Engineer: The target is a ferric uptake regulator family protein from Butyrivibrio.

Target sequence: MSNEFVISLLKDKGFRITKQRKLIIDIILSSDGASCKEIYHKVSAKDKTVGSATVYRMIRLLEDIGVLKHVDMIALQGR

Starting antibody Fv, numbered sequentially along each chain: VH: QVQLVQSGAEVKKPGSSVKVSCKASGYTFTIDLINWVRQAPGQGLEYLGIIDPDNGKANYNEKFKGRVTITADKSTSTAYMELSSLRSEDTAVYYCARESVFRSSSKYDSYVWGQGTMVTVSS VL: DVVMTQSPLSLPVTLGQPASISCRSSQSLLQTDGNSTLYWFQQRPGQSPRRLIYQFFFRDSGVPDRFSGSGSGTDFTLKISRVEAEDVGVYYCMQVLNDLGTFGQGTKLEIK

All structures and binding effects here are computed predictions, not measurements.

Is the mutant with VH I31K and VL G34R a gain, a loss or neutral for binding?

Analyst: A large predicted gain, and it becomes the parent sequence. VH Ile31 has no steady contact, whereas lysine forms a salt bridge with target Asp72. VL Arg34 trades glycine's backbone hydrogen bond to target Thr18 for a salt bridge with Asp47 and hydrogen bonds to Thr49. Both new positive charges find acidic partners, so either could contribute.

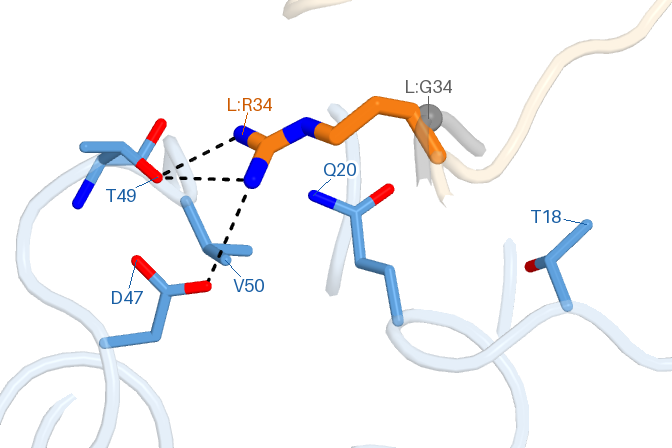
VL G34R near target Thr18, Asp47 and Thr49, with the old side chain gray, the new one orange and target residues blue. Here and below, any dashes link polar atoms that lie close in one sampled model; the text goes by what most predictions agree on, which may be fewer bonds.

Engineer: Are VH S100A and VL R34G expected to increase affinity?

Analyst: No, a decrease is expected. VL Gly34 gives up the bonds to target Asp47 and Thr49, while VH Ala100 loses serine's backbone hydrogen bond to target Arg60. The backbone bond between VL Asp33 and target Gln20 also disappears.

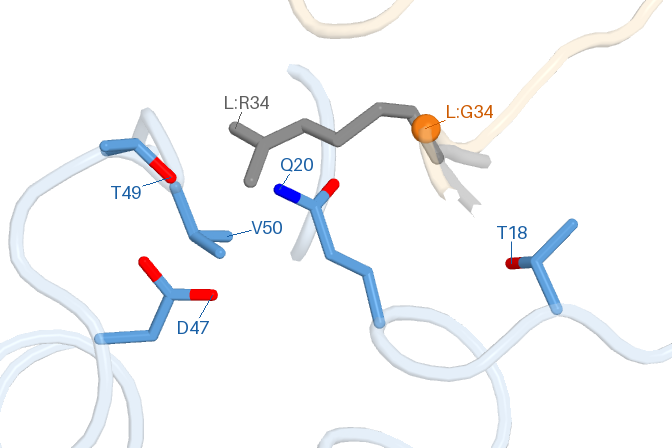
VL R34G beside target Thr18, Gln20, Asp47 and Thr49.

Engineer: Would swapping the parent sequence for VL D33Y with VL Y39R improve our hit?

Analyst: No, a major setback is predicted. In the parent sequence, VL Asp33 contacts target Lys19 and Gln20, and VL Tyr39 hydrogen-bonds to target Arg57. An arginine there might repel Arg57, but the mutant cannot be placed reliably, so its contacts are unknown.

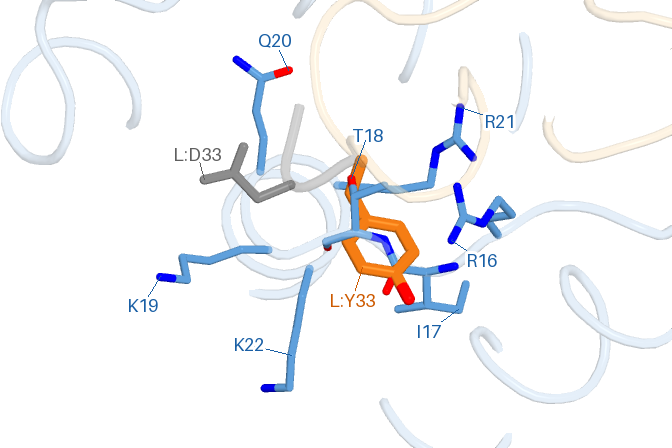
VL D33Y laid onto the parent sequence's pose, near target Thr18, Lys19 and Gln20.

Engineer: Which label fits VH D52Y with VL R34V: beneficial, detrimental or neutral?

Analyst: Detrimental, by prediction. VH Tyr52 rests against target Tyr56 in place of aspartate's hydrogen bond to Ser52, and VH Phe102 loses its own contact with that tyrosine. VL Val34, short and nonpolar, keeps none of arginine's bonds to target Asp47 and Thr49.

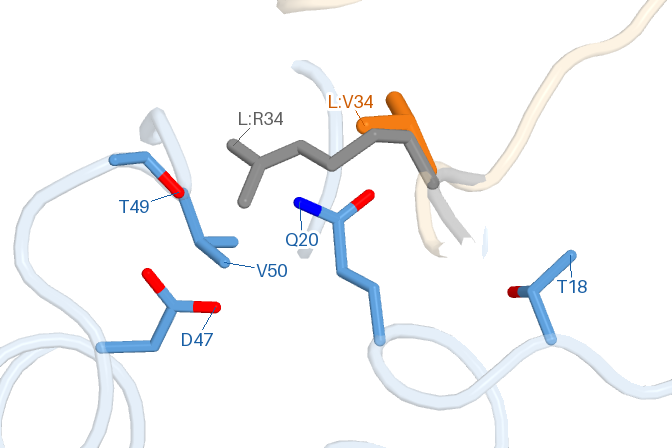
VL R34V with target Thr18, Gln20, Asp47 and Thr49.

Engineer: Are VL D33Y and VL D99S harmful or helpful to the complex?

Analyst: Very harmful, as modelled. VL Asp99 lies against target Gly51 and Ala53 and bonds to both the side chain and backbone of Thr54. Serine keeps only part of that network. VL Tyr33 gains a hydrogen bond to target Asp47, but VL Arg34 loses its salt bridge there, so both replacements may carry a cost.

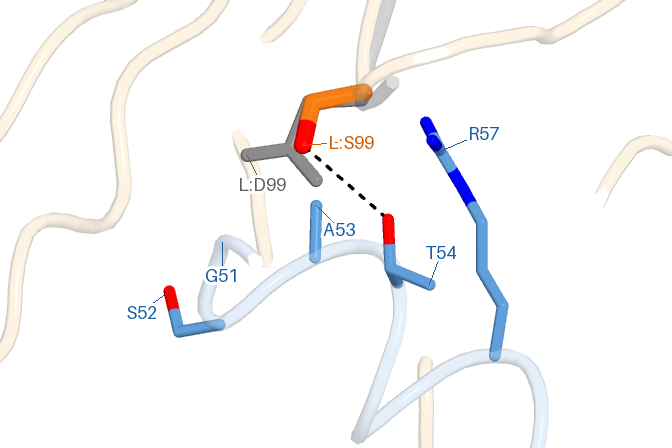
VL D99S beside target Gly51, Ala53, Thr54 and Arg57.

Engineer: Label VL N35V with VL N98G as gain, loss or neutral.

Analyst: A predicted gain, making this the parent sequence. VL Val35 exchanges asparagine's hydrogen bonds for packing across target Gln20, Arg21 and Thr54. VL Asn98 only grazes target Thr54, whereas glycine bonds to it through the backbone, perhaps thanks to its flexibility. VL Arg34 shifts from target Asp47 and Thr49 to Thr18, so its salt bridge appears dispensable here.

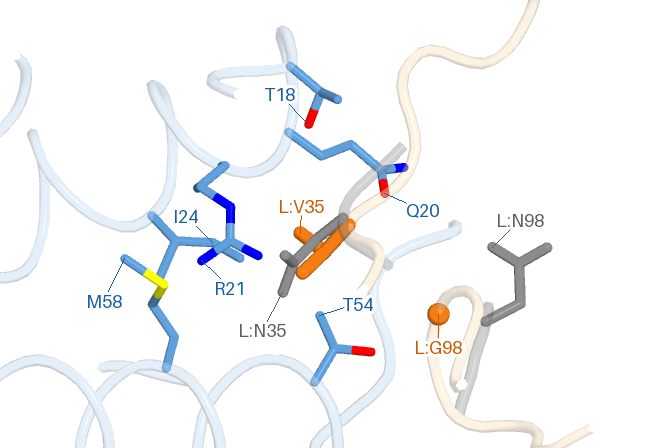
VL N35V and VL N98G among target Gln20, Arg21 and Thr54.

Engineer: Should we expect higher affinity from VL R34G with VL D99E?

Analyst: No, lower affinity is expected. VL Gly34 retains the backbone bond to target Thr18 but loses arginine's packing against Gln20. VL Glu99 keeps the acidic group and bonds to target Gly51, Ala53 and Thr54. That makes the missing arginine the likelier cause, though it isn't isolated.

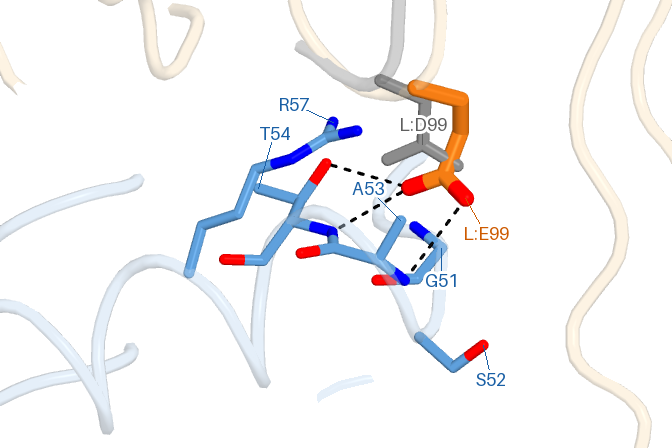
VL D99E near target Gly51, Ala53, Thr54 and Arg57.

Engineer: Would moving to VL F58T with VL D99G improve our hit?

Analyst: No, it is a large predicted setback. VL Phe58 covers target Leu61 and Asp64, while the smaller threonine hardly reaches Asp64. VL Gly99 preserves backbone bonds to target Thr54 and Arg57 but has no side chain to supply the rest. VL Gly98 also loses its bond to target Thr54.

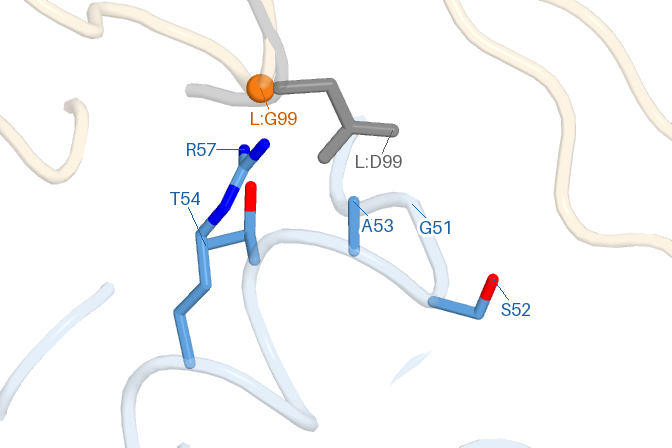
VL D99G with target Gly51, Ala53, Thr54 and Arg57.

Engineer: Choose a label for VH L33F with VL D99E: beneficial, detrimental or neutral.

Analyst: Neutral in the prediction, so the parent sequence stays. VH Phe33 extends leucine's contact with target Ala53 to Ser52 and Tyr56, and VL Glu99 again bonds around target Thr54. Glutamate seems an acceptable substitute for aspartate, unless the added aromatic packing masks a cost.

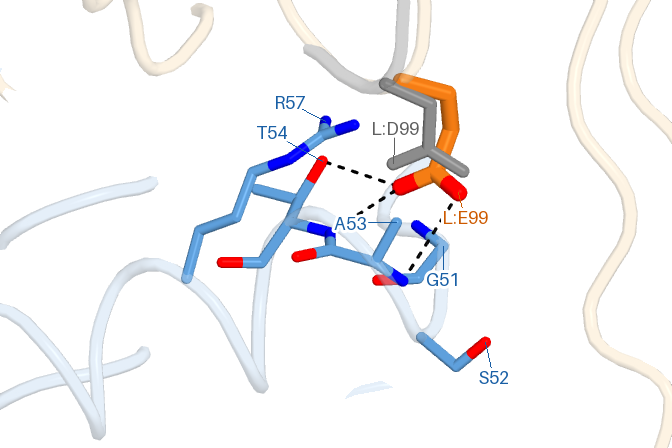
VL D99E alongside target Gly51, Ser52, Ala53 and Thr54.

Engineer: Do VL V35Y and VL S36N help or harm the complex?

Analyst: They are predicted to harm it. VL Tyr35 reaches beyond valine to target Arg57 and Met58, and VL Asn36 keeps serine's backbone bond to target Arg21. VL Arg34 loses its bond to target Thr18, but other contacts appear, so the contacts don't clearly explain the decline.

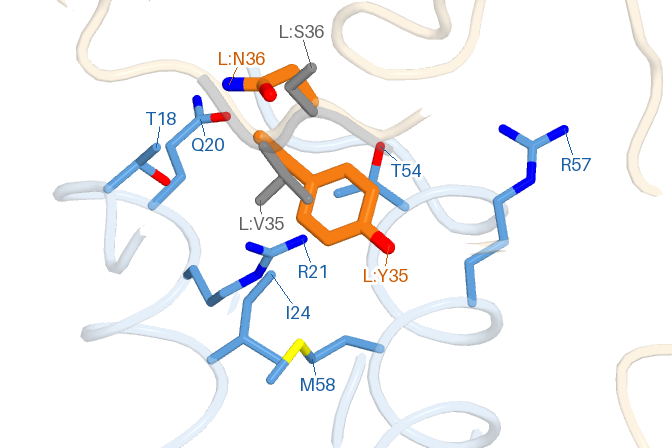
VL V35Y and VL S36N near target Arg21, Thr54, Arg57 and Met58.

Engineer: Is VL L30E with VL D99T a gain, a loss or neutral?

Analyst: A computed loss. VL position 30 only brushes target Arg16 with either side chain. VL Thr99 still touches target Ala53 and Arg57 but drops aspartate's hydrogen bonds to Thr54, which is the more plausible explanation.

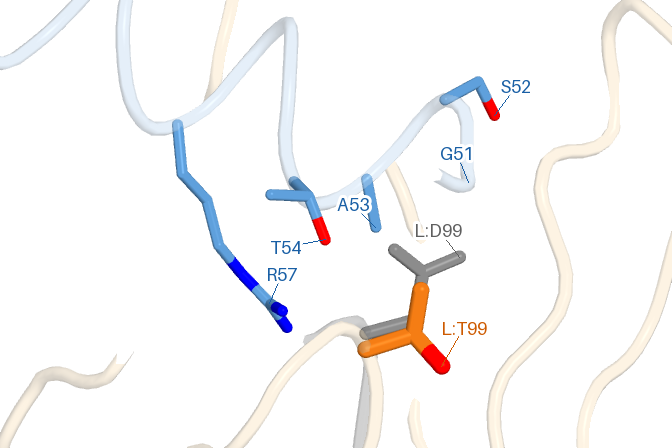
VL D99T beside target Ala53, Thr54 and Arg57.

Engineer: Are VL D33N and VL Y54E expected to raise affinity?

Analyst: No, essentially no change is expected, and neither is kept. VL Asn33 holds target Thr18 and Lys19 but loses the backbone bond to Gln20. VL Tyr54, a framework residue, hydrogen-bonds to target Arg60 and Asp64. Glutamate instead forms a salt bridge with that arginine while approaching the like-charged aspartate, so attraction and repulsion may cancel.

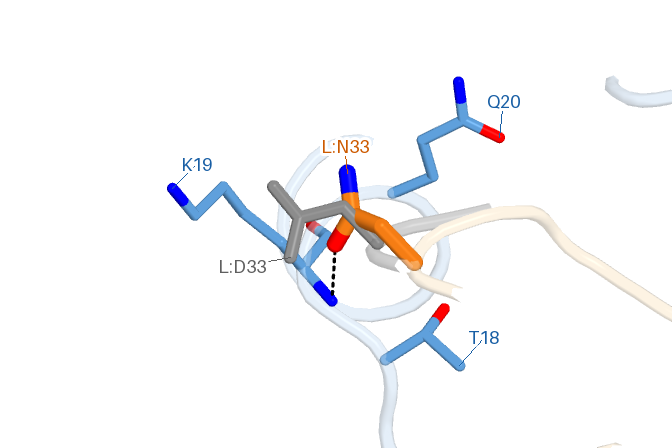
VL D33N with target Thr18, Lys19 and Gln20.

Engineer: Would trading the parent sequence for VH F102R with VH S110G improve our hit?

Analyst: Yes, an improvement is predicted, and this becomes the parent sequence. VH Arg102 keeps phenylalanine's contact with target His70, leaves Cys36 and adds a backbone hydrogen bond to Arg60. VH Gly110 just grazes target Arg60, where serine has no steady contact. Glycine might let the loop settle differently, but either replacement could be responsible.

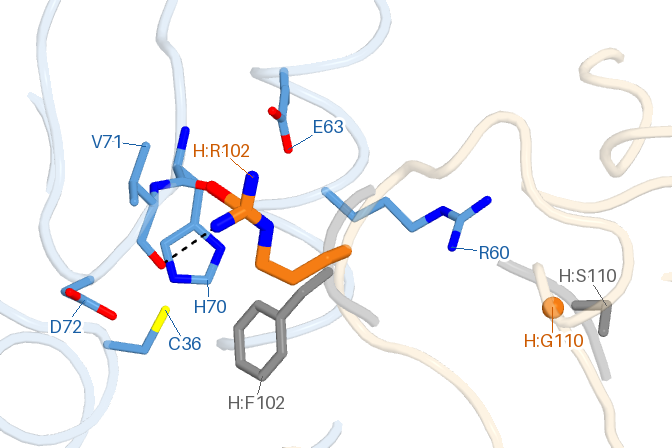
VH F102R and VH S110G near target Cys36, Arg60 and His70.

Engineer: Is VL R34K with VL D99I beneficial, detrimental or neutral?

Analyst: Strongly detrimental, as modelled. VL Lys34 stays against target Gln20 but loses the backbone bond to Thr18. VL Ile99 brings a nonpolar side chain to a polar site and loses all of aspartate's bonds to target Thr54. Backbone bonds to target Arg16 and Arg60 vanish elsewhere too.

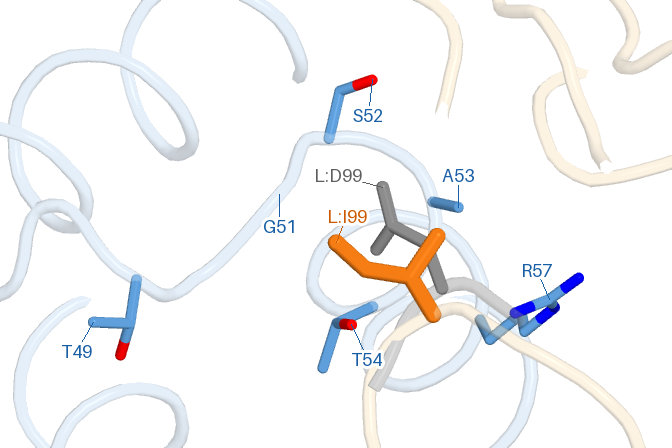
VL D99I among target Gly51, Ala53, Thr54 and Arg57.

Engineer: Are VH S100A and VH R102F harmful or helpful?

Analyst: Neither; the prediction is roughly neutral, and the parent sequence stands. Both positions lose backbone bonds to target Arg60, while VH Phe102 still meets target His70. This suggests that those bonds matter little and that VH Gly110, still present, may account for the earlier improvement.

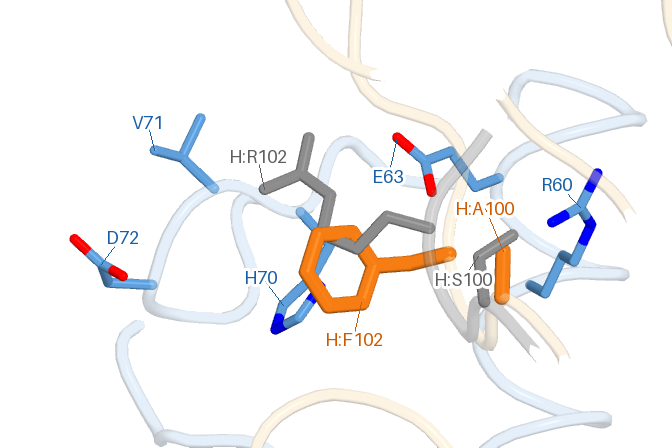
VH R102F and VH S100A beside target Arg60 and His70.

Engineer: Which sequence ranks highest overall?

Analyst: The one carrying VH I31K, F102R and S110G with VL G34R, N35V and N98G. It is predicted to bind far better than the start, with a confidently modelled interface.

Its sequence: VH: QVQLVQSGAEVKKPGSSVKVSCKASGYTFTKDLINWVRQAPGQGLEYLGIIDPDNGKANYNEKFKGRVTITADKSTSTAYMELSSLRSEDTAVYYCARESVRRSSSKYDGYVWGQGTMVTVSS VL: DVVMTQSPLSLPVTLGQPASISCRSSQSLLQTDRVSTLYWFQQRPGQSPRRLIYQFFFRDSGVPDRFSGSGSGTDFTLKISRVEAEDVGVYYCMQVLGDLGTFGQGTKLEIK

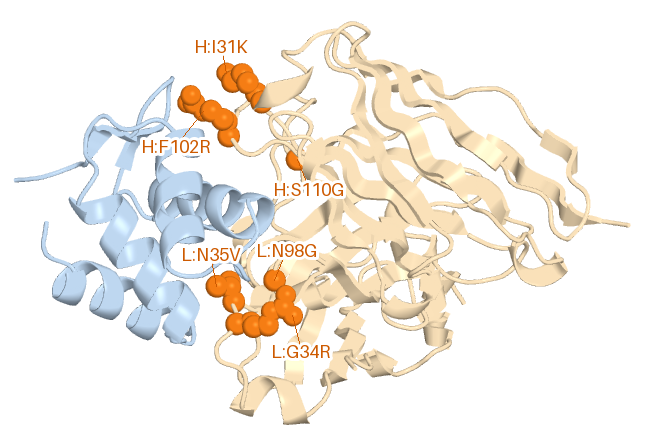
The whole final complex, target pale blue and binder pale orange, with side chains that differ from the start as orange spheres.

Engineer: What does this target want from a binder?

Analyst: Replacements come in pairs, so individual preferences are inferred. The predictions most consistently favor an acidic side chain at VL 99, hydrogen-bonding where a target helix begins around Ala53 and Thr54. They also favor VL Arg34 and a compact VL Val35 near target Gln20, glycines at VL 98 and VH 110, and possibly VH Lys31. VH 102 appears to accept arginine or phenylalanine against target His70.

Around these, VL Phe56, Phe57 and Phe58 cover the nonpolar patch at target Phe15 and Leu61. VH Glu99 pairs with target Arg57, while VH Asp109 and VL Asp60 pair with target Arg60.

The predictions disfavor mutants that remove the acid at VL 99, replace VL Arg34, shrink VL Phe58, put arginine at VL 39, or introduce tyrosine at VL 33, VL 35 or VH 52. They favor preserving the polar network around target Thr54 over simply adding bulk.